The starting design is an antibody Fv that sits across a helix and neighbouring loops of 40S ribosomal protein S12, with VH making most of the contacts. Every structure and outcome here is a computed prediction, untested by experiment.

Target sequence: MAEEGVAAGGVMDINTALQEVLKTALIHDGLARGIREAAEALDKCQAHLCVFASNCDEPMYVKLVEALCAEHQINLIKVDDNKKLGEWIGLCKIDREREPRKVVGCSCVVVKDYGKESQAKDVIEEYFKCKK

Starting design: VH: EVKLVESGGGLVKPGGSLKLSCAASGFSFYYKEMSWVRQTADKRLEWVASIDIFDDIYYSGSVKGRFTISRDIARNILYLQMSSLRSEDTAMYYCARMLNLFNMFNHWGQGTLVTVSS VL: DVVVTQTPLSLPVSLGDQASISCRSSEVVEDEDGNKYLEWYLQKPGQSPKLLIYKASNRYPGVPDRFSGSGSGTDFTLKISRVEAEDLGVYYCFDSYYGPLKFGGGTKLEIK

Modelled complex:
């Protein structure tokens, strides 16, 4: 999970903003989900944001994603749980009557198209300004 | 660009079999729910079958036991094997991608016509 | 079984008119969090269906703002504020909450 902080003054926290950005991008067909799609999008210079789950057990994949983001100057947010990331980007069964819930963990997702301007996008952009 | 292209439709006699294909481009079947939806001559739409991201398979009651949905992830092709065909199975068959988080068919193919007639 | 009923079956209009299409499901299509699992599709002549509205009231990307959805429980409405020639075709509502998934019978929007 990205560090959760509730900002005084009614600004949405970074964790909520990330979820909203990912949902909006998903609706606009603007996500590359999984390491293969994400790496392809990064290599083709289609990426605007990269989200990576820190509980990935493959250090080579971590190094690959970090190197591609650095090479293309792509902002990278790390989250701590690939199951949570999977849920946020629709890699789960929706809650339907009498169906068991299932989730596919996702270690990496890239935003190729935010879809629209939003408060959530503004929060993400401000987060990266403050980290410098 | 997401594209879905159905093929394999045609004329078949009652009791016969037919296998439909849907070739997908612009996305991988990994992490996607795929469905077949059919449209009869009176323009009614009916969901037929789905295969979700966990490979769980669902059929409408009207086709259960007669139709089989499957996919070849490597070739990016969705299939519908139809058996014991009846006249009421006559329809335009669409391949559609469902966005699970919102339960919506956000991409459709152009359809392939199946006619079941003696 | 869930039954989804659309009215009217045919809706003749003049260009620029407001149009209203009703959809009723035999069972409530809201979850306990208030999500309304009802969608609207438009099939223009010679084309496959295209998504217009999801979760009862949200416009899919690229859908003009003259389209609006509303409703709750079992009763839902699609409104078009100013009908244009490109809006002609058959409109379907879709109950996406229960399995099996059910479409309404369709409403043909046509010029008087």
């Amino acid at each position: 999970m990205a560090e959760e902080g509730v900002a005084a003054g009614g600004v949405m926290d970074i964790n909520t903003a990330l979820q909203e950005v990912l949902k909006t991008a998903l609706i606009h067909d603007g996500l590359a989900r999984g390491i293969r799609e994400a790496a392809e999008a990064l290599d083709k210079c289609q990426a605007h944001l990269c989200v990576f789950a820190s509980n990935c057990d493959e250090p080579m994949y971590v190094k690959l994603v970090e190197a591609l983001c650095a090479e293309h100057q792509i902002n990278l947010i790390k989250v701590d749980d690939n199951k949570k990331l999977g849920e946020w980007i629709g890699l789960c069964k929706i809650d339907r009557e009498r169906e068991p819930r299932k989730v596919v963990g996702c270690s990496c997702v890239v935003v190729k198209d935010y879809g629209k301007e939003s408060q959530a996008k503004d929060v993400i952009e401000e987060y990266f300004k403050c980290k410098k | 660009e997401v594209k879905l292209v159905e093929s394999g439709g045609g004329l078949v006699k009652p009791g016969g079999s037919l296998k439909l294909s849907c070739a997908a481009s612009g996305f991988s079947f990994y992490y996607k729910e795929m469905s077949w939806v059919r449209q009869t001559a009176d323009k009614r739409l009916e969901w037929v079958a789905s295969i979700d991201i966990f490979d769980d398979i669902y059929y409408s009651g009207s086709v259960k036991g007669r139709f089989t949905i499957s996919r070849d992830i490597a070739r990016n092709i969705l299939y519908l094997q139809m058996s014991s065909l009846r006249s009421e199975d006559t329809a335009m068959y669409y391949c559609a991608r469902m966005l699970n988080l919102f339960n919506m068919f956000n991409h459709w193919g152009q359809g392939t016509l199946v006619t079941v007639s003696s | 079984d869930v039954v989804v009923t659309q009215t009217p079956l045919s809706l003749p209009v003049s260009l620029g008119d407001q149009a209203s299409i009703s959809c009723r499901s035999s069972e409530v299509v809201e979850d306990e969090d208030g999500n309304k699992y009802l969608e609207w599709y438009l099939q223009k002549p010679g084309q496959s269906p295209k998504l217009l509205i999801y979760k009862a009231s949200n416009r899919y990307p690229g859908v003009p703002d003259r389209f609006s959805g509303s409703g709750s429980g079992t009763d839902f409405t699609l409104k078009i504020s100013r009908v244009e020639a490109e809006d002609l075709g058959v409109y379907y509502c879709f109950d996406s909450y229960y399995g099996p998934l059910k479409f309404g019978g369709g409403t043909k929007l046509e010029i008087k």

Numbering runs sequentially along each chain. Binder residues are marked VH or VL, and all others belong to the target.

On the helix, VH Leu99 and VH Leu101 rest against Leu26, while VH Phe102 and VL Tyr54, VL Tyr60 and VL Pro61 gather around Ile27. Nearby, VH Arg97 pairs with Asp29, and VH Tyr31 and VH Lys32 lie beside Arg33. Over the loops, VH Phe54 nestles between Cys92 and Val104, while VH Asp52 and VH Asp56 form salt bridges with Lys93. This design is the first baseline.

## Trial 1: Larger rings at the helix

Does VH Leu99Phe/VL Tyr54Trp sacrifice predicted binding strength? Yes, a great deal. The original side chains lie against Leu26 and Ile27, respectively. The variant cannot be placed reliably on the target, so crowding by the larger rings is only a guess.

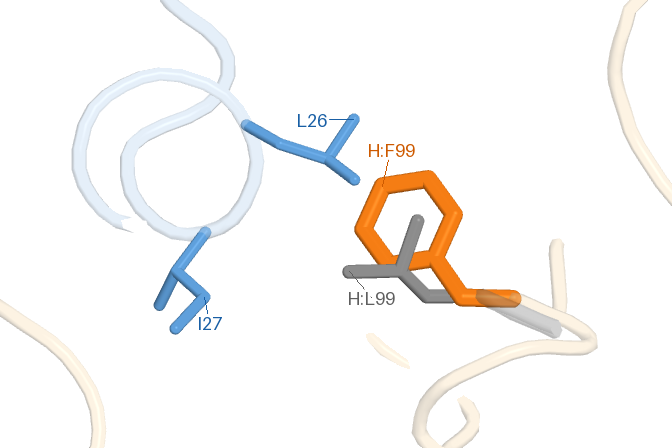
VH Leu99Phe beside Leu26 and Ile27, with the old side chain gray, the new one orange and target residues blue. The close-ups each come from a single predicted structure, whose polar contacts are dashed; a bond that most other predictions lack is treated as absent in the text.

## Trial 2: Bulk against the loops

Does VH Phe54Trp/VH Asn103Tyr compromise modelled binding? Yes, severely. In the baseline, VH Phe54 touches Cys92, Lys93 and the stretch from Lys102 to Val104, and VH Asn103 hydrogen-bonds to Arg96. Either replacement may be too big, but there is no dependable new structure to show it.

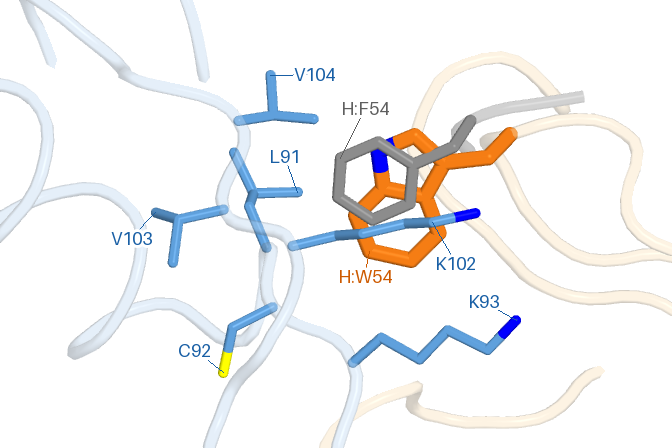
VH Phe54Trp among target residues Cys92, Lys93, Lys102 and Val104.

## Trial 3: Relocating a positive charge

Is VH Lys32Tyr/VL Tyr97Arg expected to increase affinity? Yes, an increase is expected. VH Lys32 pairs with Glu37 but sits close to the similarly charged Arg33. Tyrosine gives up that salt bridge and hydrogen-bonds to Arg33, while VH Tyr31 gains a bond to the same residue's backbone.

Relief of repulsion is a plausible reason, though the substitutions are not tested separately. VL Tyr97 only grazes Arg96, and its replacement has no settled partner here. Both substitutions enter the baseline.

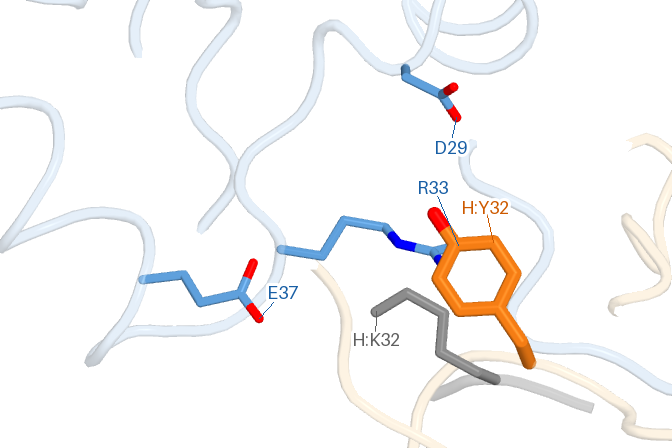
VH Lys32Tyr with target residues Asp29, Arg33 and Glu37.

## Trial 4: Replacing two tyrosines

Does VH Tyr58Ala/VL Tyr60Arg cost binding strength? No, predicted strength is about the same. The alanine drops a hydrogen bond to Lys93, and the arginine trades packing on Ile27 for a salt bridge with Asp29. Elsewhere, new packing appears as hydrogen bonds to Arg33 go. The gains and losses may cancel, and the baseline stays as it is.

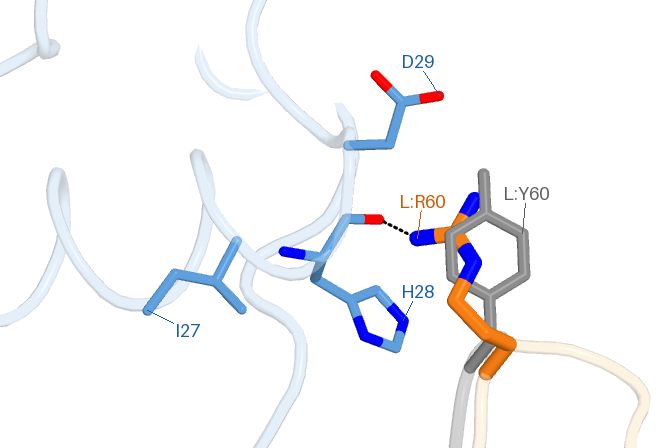
VL Tyr60Arg near target Ile27, His28 and Asp29, with the old binder overlaid on the new pose.

## Trial 5: Two added hydroxyls

Is binding compromised by VH Phe54Tyr/VL Gly99Thr? Yes, it is predicted to weaken. The tyrosine hydrogen-bonds to the backbone from Lys102 to Val104 but loses phenylalanine's contact with Cys92, and VH Asp56 parts from Lys102. The threonine reaches Arg96 and Glu97, where glycine had no lasting contact.

Polar groups must shed water to bond at an interface, so the new bonds may not repay what is lost. Neither substitution is kept.

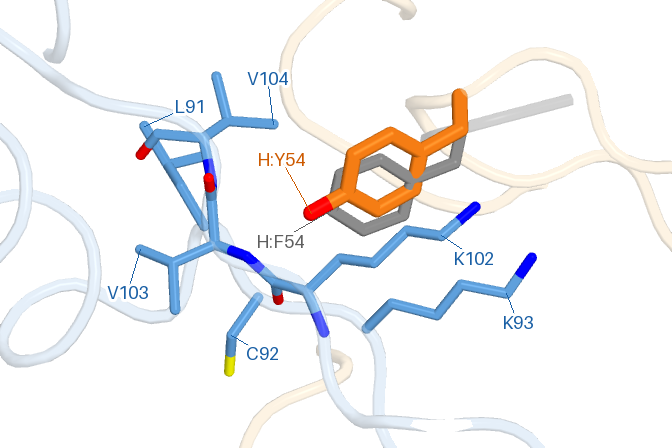
VH Phe54Tyr against target Cys92, Lys93 and Lys102 to Val104.

## Trial 6: Aromatics in both chains

Should VH Asn100Phe/VL Tyr60Trp raise affinity? No, a large decrease is expected. VH Asn100 just brushes Gly90, Cys92 and Ile94, and VL Tyr60 leans on Ile27. A light contact need not mean room for a ring, but with no trustworthy pose for the variant, the cause remains unknown.

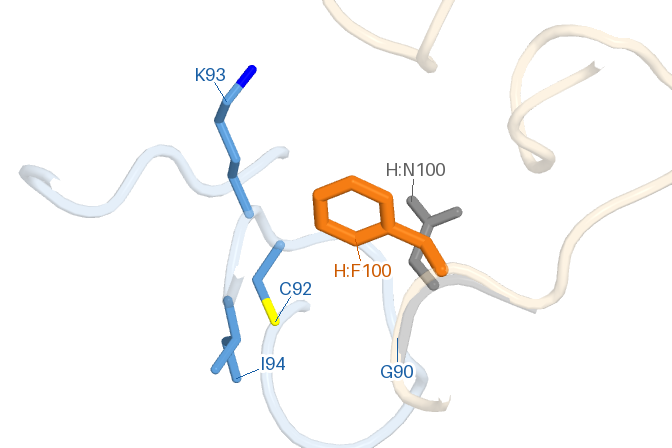
VH Asn100Phe beside target Gly90, Cys92, Lys93 and Ile94.

## Trial 7: One tyrosine out, another in

Does VH Tyr32Ile/VH Phe54Tyr give up binding strength? Yes, computed strength falls. Isoleucine's side chain cannot keep the hydrogen bond to Arg33, and VH Tyr54 again exchanges Cys92 packing for backbone hydrogen bonds. Both designs with VH Tyr54 fare worse, which suggests a preference for the plain ring without isolating it.

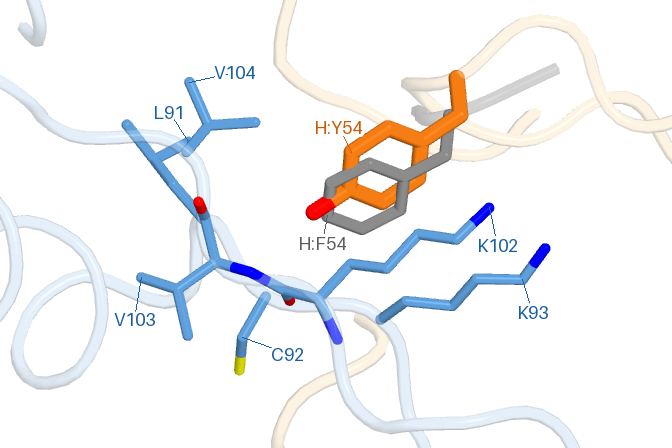
VH Phe54Tyr with target Leu91 to Lys93 and Lys102 to Val104.

## Trial 8: A different partner for Asp29

Does VH Arg97Phe/VH Asn106Tyr compromise predicted binding? Yes, it does. Removing the arginine ends the salt bridge with Asp29, and phenylalanine finds nothing to hold. The tyrosine hydrogen-bonds to Asp29 from a previously unengaged position, but a neutral donor is probably a poor stand-in for a positive charge. VH Phe102 also loses touch with Lys23.

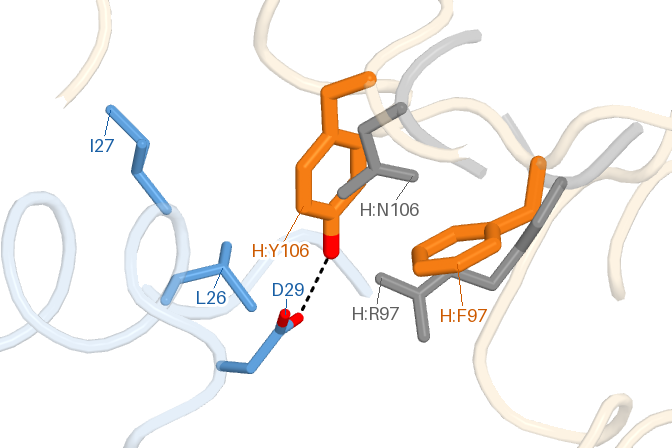
VH Arg97Phe/VH Asn106Tyr near target Leu26, Ile27 and Asp29.

## Trial 9: Reshaping two leucines

Is VH Leu101Ile/VL Leu101Phe expected to increase affinity? Yes, predicted affinity rises. In VH, isoleucine keeps the contact with Gly90 and meets Leu26 in place of Lys23. In VL, phenylalanine lies against Arg96, which leucine did not steadily reach. VH Tyr31 also settles against Glu37, and VH Tyr58 against Arg96 and Glu97.

Aromatic rings suit arginine's long, flat-tipped side chain, so closer fit may explain the gain, though either substitution could be responsible. Both join the baseline, in which VL Arg97 forms a salt bridge with Asp95.

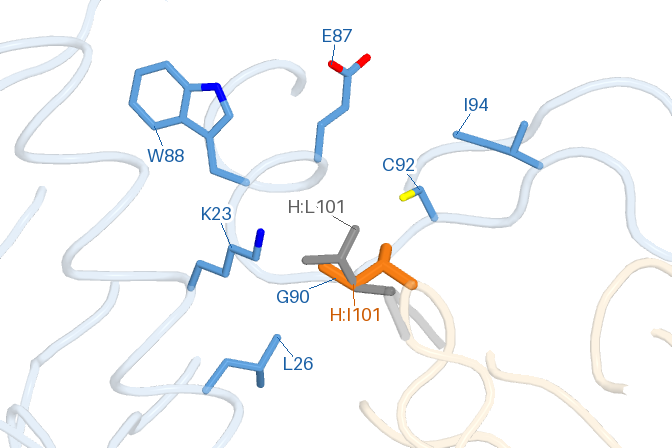
VH Leu101Ile among target Lys23, Leu26, Gly90 and Cys92.

## Trial 10: Small polar swaps

Does VH Asn100Thr/VL Asn58Asp sacrifice strength? No, modelled binding is essentially preserved. Threonine turns a glancing contact into hydrogen bonds with the backbone of Gly90 and Cys92, perhaps offset by VH Phe102 leaving Ile27. VL position 58 has no stable target contact either way. The pair is not carried forward.

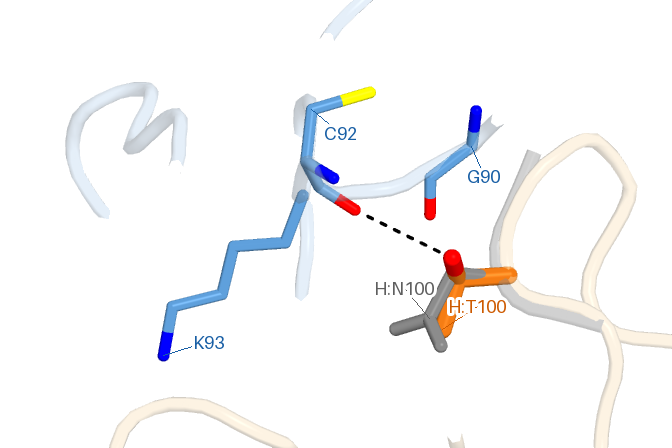
VH Asn100Thr next to target Gly90, Cys92 and Lys93.

## Trial 11: Branched chains for rings

Is predicted binding compromised by VH Tyr31Ile/VL Pro61Leu? Yes, it weakens. Isoleucine still touches Arg33 and Leu91 but loses the packing on Glu37 and a hydrogen bond to Arg33's backbone, although VH Ser28 picks up Glu37. The leucine covers Ile27 and His28 as proline does. The contacts point toward the missing tyrosine, but losing proline's rigidity could matter too.

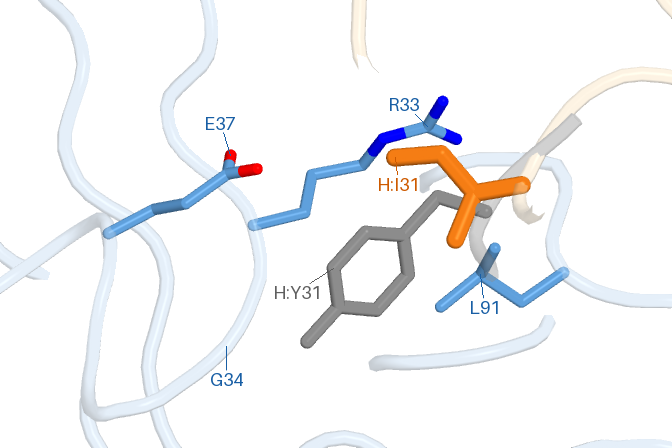
VH Tyr31Ile with target Arg33, Gly34, Glu37 and Leu91.

## Trial 12: Shorter side chains in VH

Should affinity increase with VH Tyr58His/VH Arg97Leu? No, a decrease is expected. In this baseline, VH Tyr58 hydrogen-bonds to Lys93 and Glu99 and lies along Arg96 and Glu97. Histidine keeps none of this, and leucine cannot pair with Asp29. As in trial 8, losing that salt bridge accompanies a decline, though both substitutions may contribute.

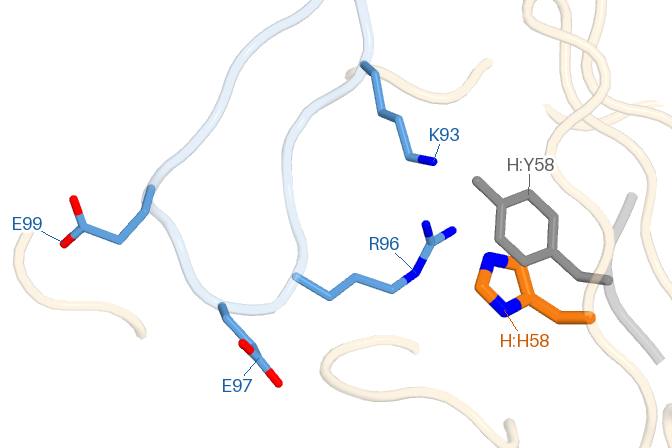
VH Tyr58His near target Lys93, Arg96, Glu97 and Glu99.

## Trial 13: Switching polarity

Does VH Asp52Leu/VL Pro61Ser sacrifice binding strength? Yes, the predicted loss is large. Leucine abandons the salt bridge with Lys93, and serine replaces packing on Ile27 and His28 with a hydrogen bond to His28. The binder shifts, breaking the links from VH Tyr32 to Arg33 and from VH Glu33 to Arg96. One or both original residues probably help hold it in position.

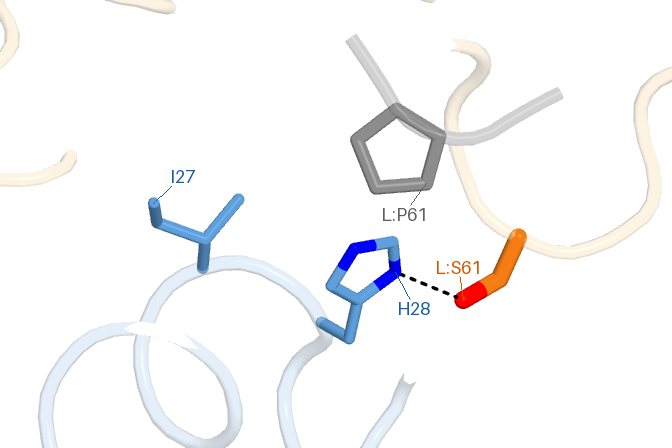
VL Pro61Ser beside target Ile27 and His28.

## Trial 14: Two asparagines

Does VH Tyr31Asn/VH Met98Asn compromise binding? Yes, computed binding is weaker. VH Asn31 retains tyrosine's contacts with Arg33 and Leu91 and hydrogen-bonds to Glu37 instead of packing against it. VH position 98 has no steady target partner before or after. These local contacts explain little, but packing on Asp95 and Arg96 is lost elsewhere, hinting at an indirect effect on the binder's loops.

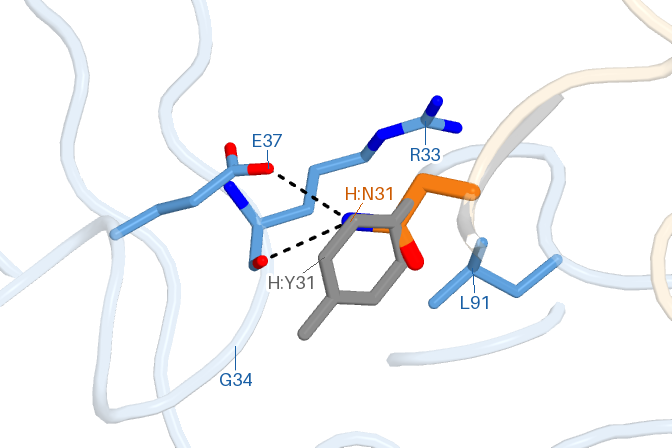
VH Tyr31Asn with target Arg33, Gly34, Glu37 and Leu91.

## Trial 15: A lysine and a glycine

Is VH Tyr32Lys/VH Ile101Gly expected to raise affinity? No, a steep drop is expected. Lysine puts a positive charge back beside Arg33, this time without a bridge to Glu37. Glycine gives up the packing on Leu26 and Gly90 and merely skims Ile94. Repulsion and lost hydrophobic contact may well add together.

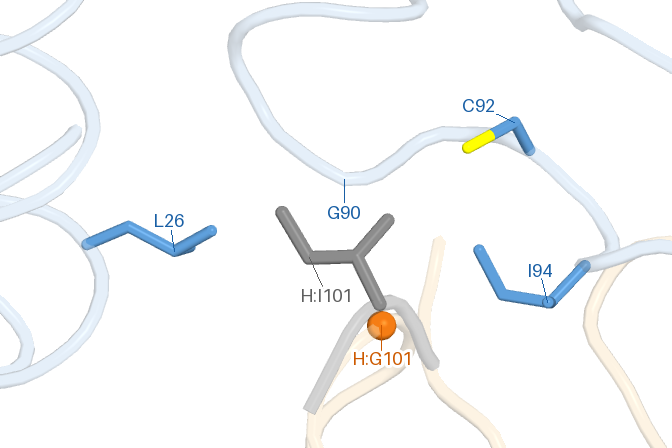
VH Ile101Gly among target Leu26, Gly90, Cys92 and Ile94.

## Trial 16: Replacing two phenylalanines

Does VH Phe102Tyr/VL Phe101Leu cost predicted strength? Yes, it does. The tyrosine keeps phenylalanine's contacts with Lys23 and Ile27. The leucine lets go of Arg96, and VL Arg97 separates from Asp95. This supports a role for the VL ring, although a penalty from the added hydroxyl cannot be excluded.

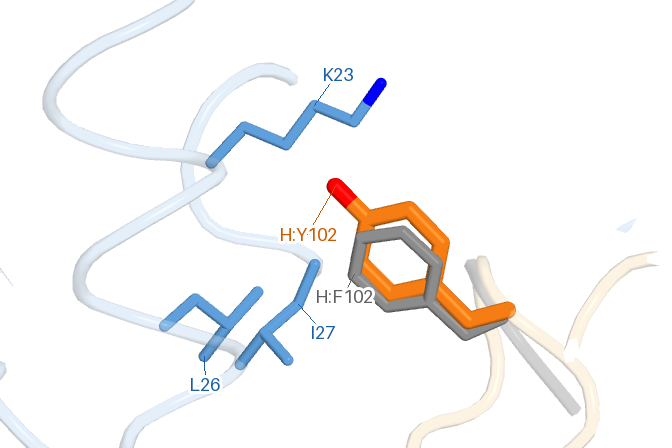
VH Phe102Tyr against target Lys23, Leu26 and Ile27.

## Trial 17: Ring for ring, charge for charge

Is binding compromised by VH Phe102His/VL Arg97Lys? Yes, it is modelled as weaker. The smaller, more polar histidine holds Ile27 but loses Lys23. The lysine, despite its matching charge, keeps neither the salt bridge nor the packing with Asp95, so arginine's reach and shape may matter. The baseline is unchanged.

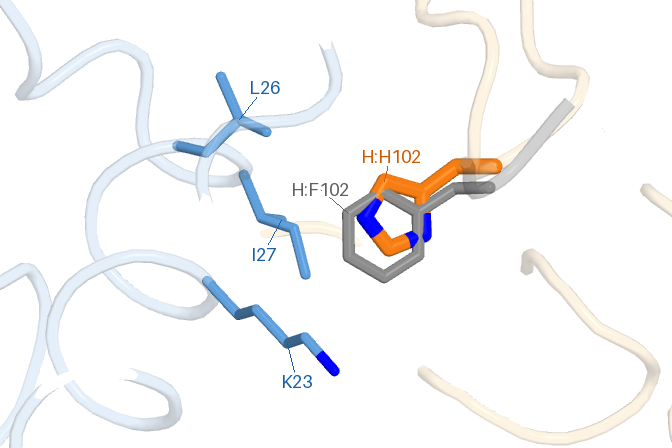
VH Phe102His against target Lys23, Leu26 and Ile27.

## What this target wants

The best design comes from trial 9. It carries VH Lys32Tyr/VH Leu101Ile/VL Tyr97Arg/VL Leu101Phe, has a confidently modelled interface, and is predicted to bind far better than the start.

Final design: VH: EVKLVESGGGLVKPGGSLKLSCAASGFSFYYYEMSWVRQTADKRLEWVASIDIFDDIYYSGSVKGRFTISRDIARNILYLQMSSLRSEDTAMYYCARMLNIFNMFNHWGQGTLVTVSS VL: DVVVTQTPLSLPVSLGDQASISCRSSEVVEDEDGNKYLEWYLQKPGQSPKLLIYKASNRYPGVPDRFSGSGSGTDFTLKISRVEAEDLGVYYCFDSRYGPFKFGGGTKLEIK

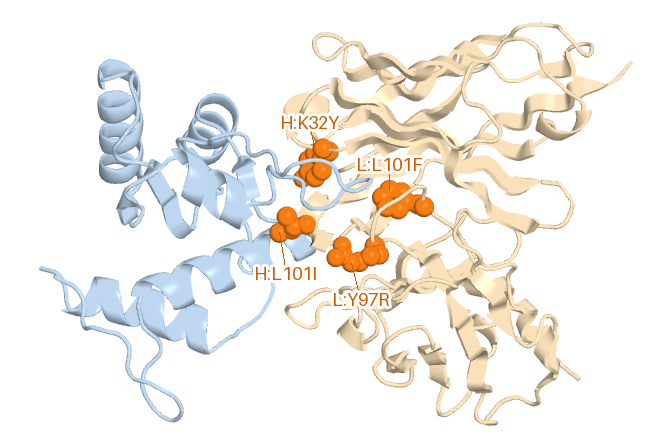
The final complex, with the target pale blue, the binder pale orange and side chains that differ from the start as orange spheres.

Since substitutions always come in pairs, preferences at single positions are inferences. Along the helix at Lys23, Leu26 and Ile27, the predictions favor a fitted, largely hydrophobic surface: aliphatic VH Leu99 and VH Ile101, aromatic VH Phe102, VL Tyr54 and VL Tyr60, and compact VL Pro61. Between Cys92 and Val104 they favor the plain ring of VH Phe54, and against Arg96 that of VL Phe101.

Around these patches, they favor complementary charges: VH Arg97 for Asp29, VL Arg97 for Asp95, VH Asp52 for Lys93, and VH Asp56 for both Lys93 and Lys102. Beside Arg33, they favor the neutral, hydrogen-bonding VH Tyr31 and VH Tyr32. There is some latitude, as designs containing VL Arg60 or VH Thr100 hold roughly level.

The predictions argue against a positive charge next to Arg33, against stripping away salt bridges or hydrophobic side chains, and against adding bulky rings in pairs where the binder already meets the target. Extra hydrogen bonds are no guarantee of progress when they come at the expense of packing or a charge pair.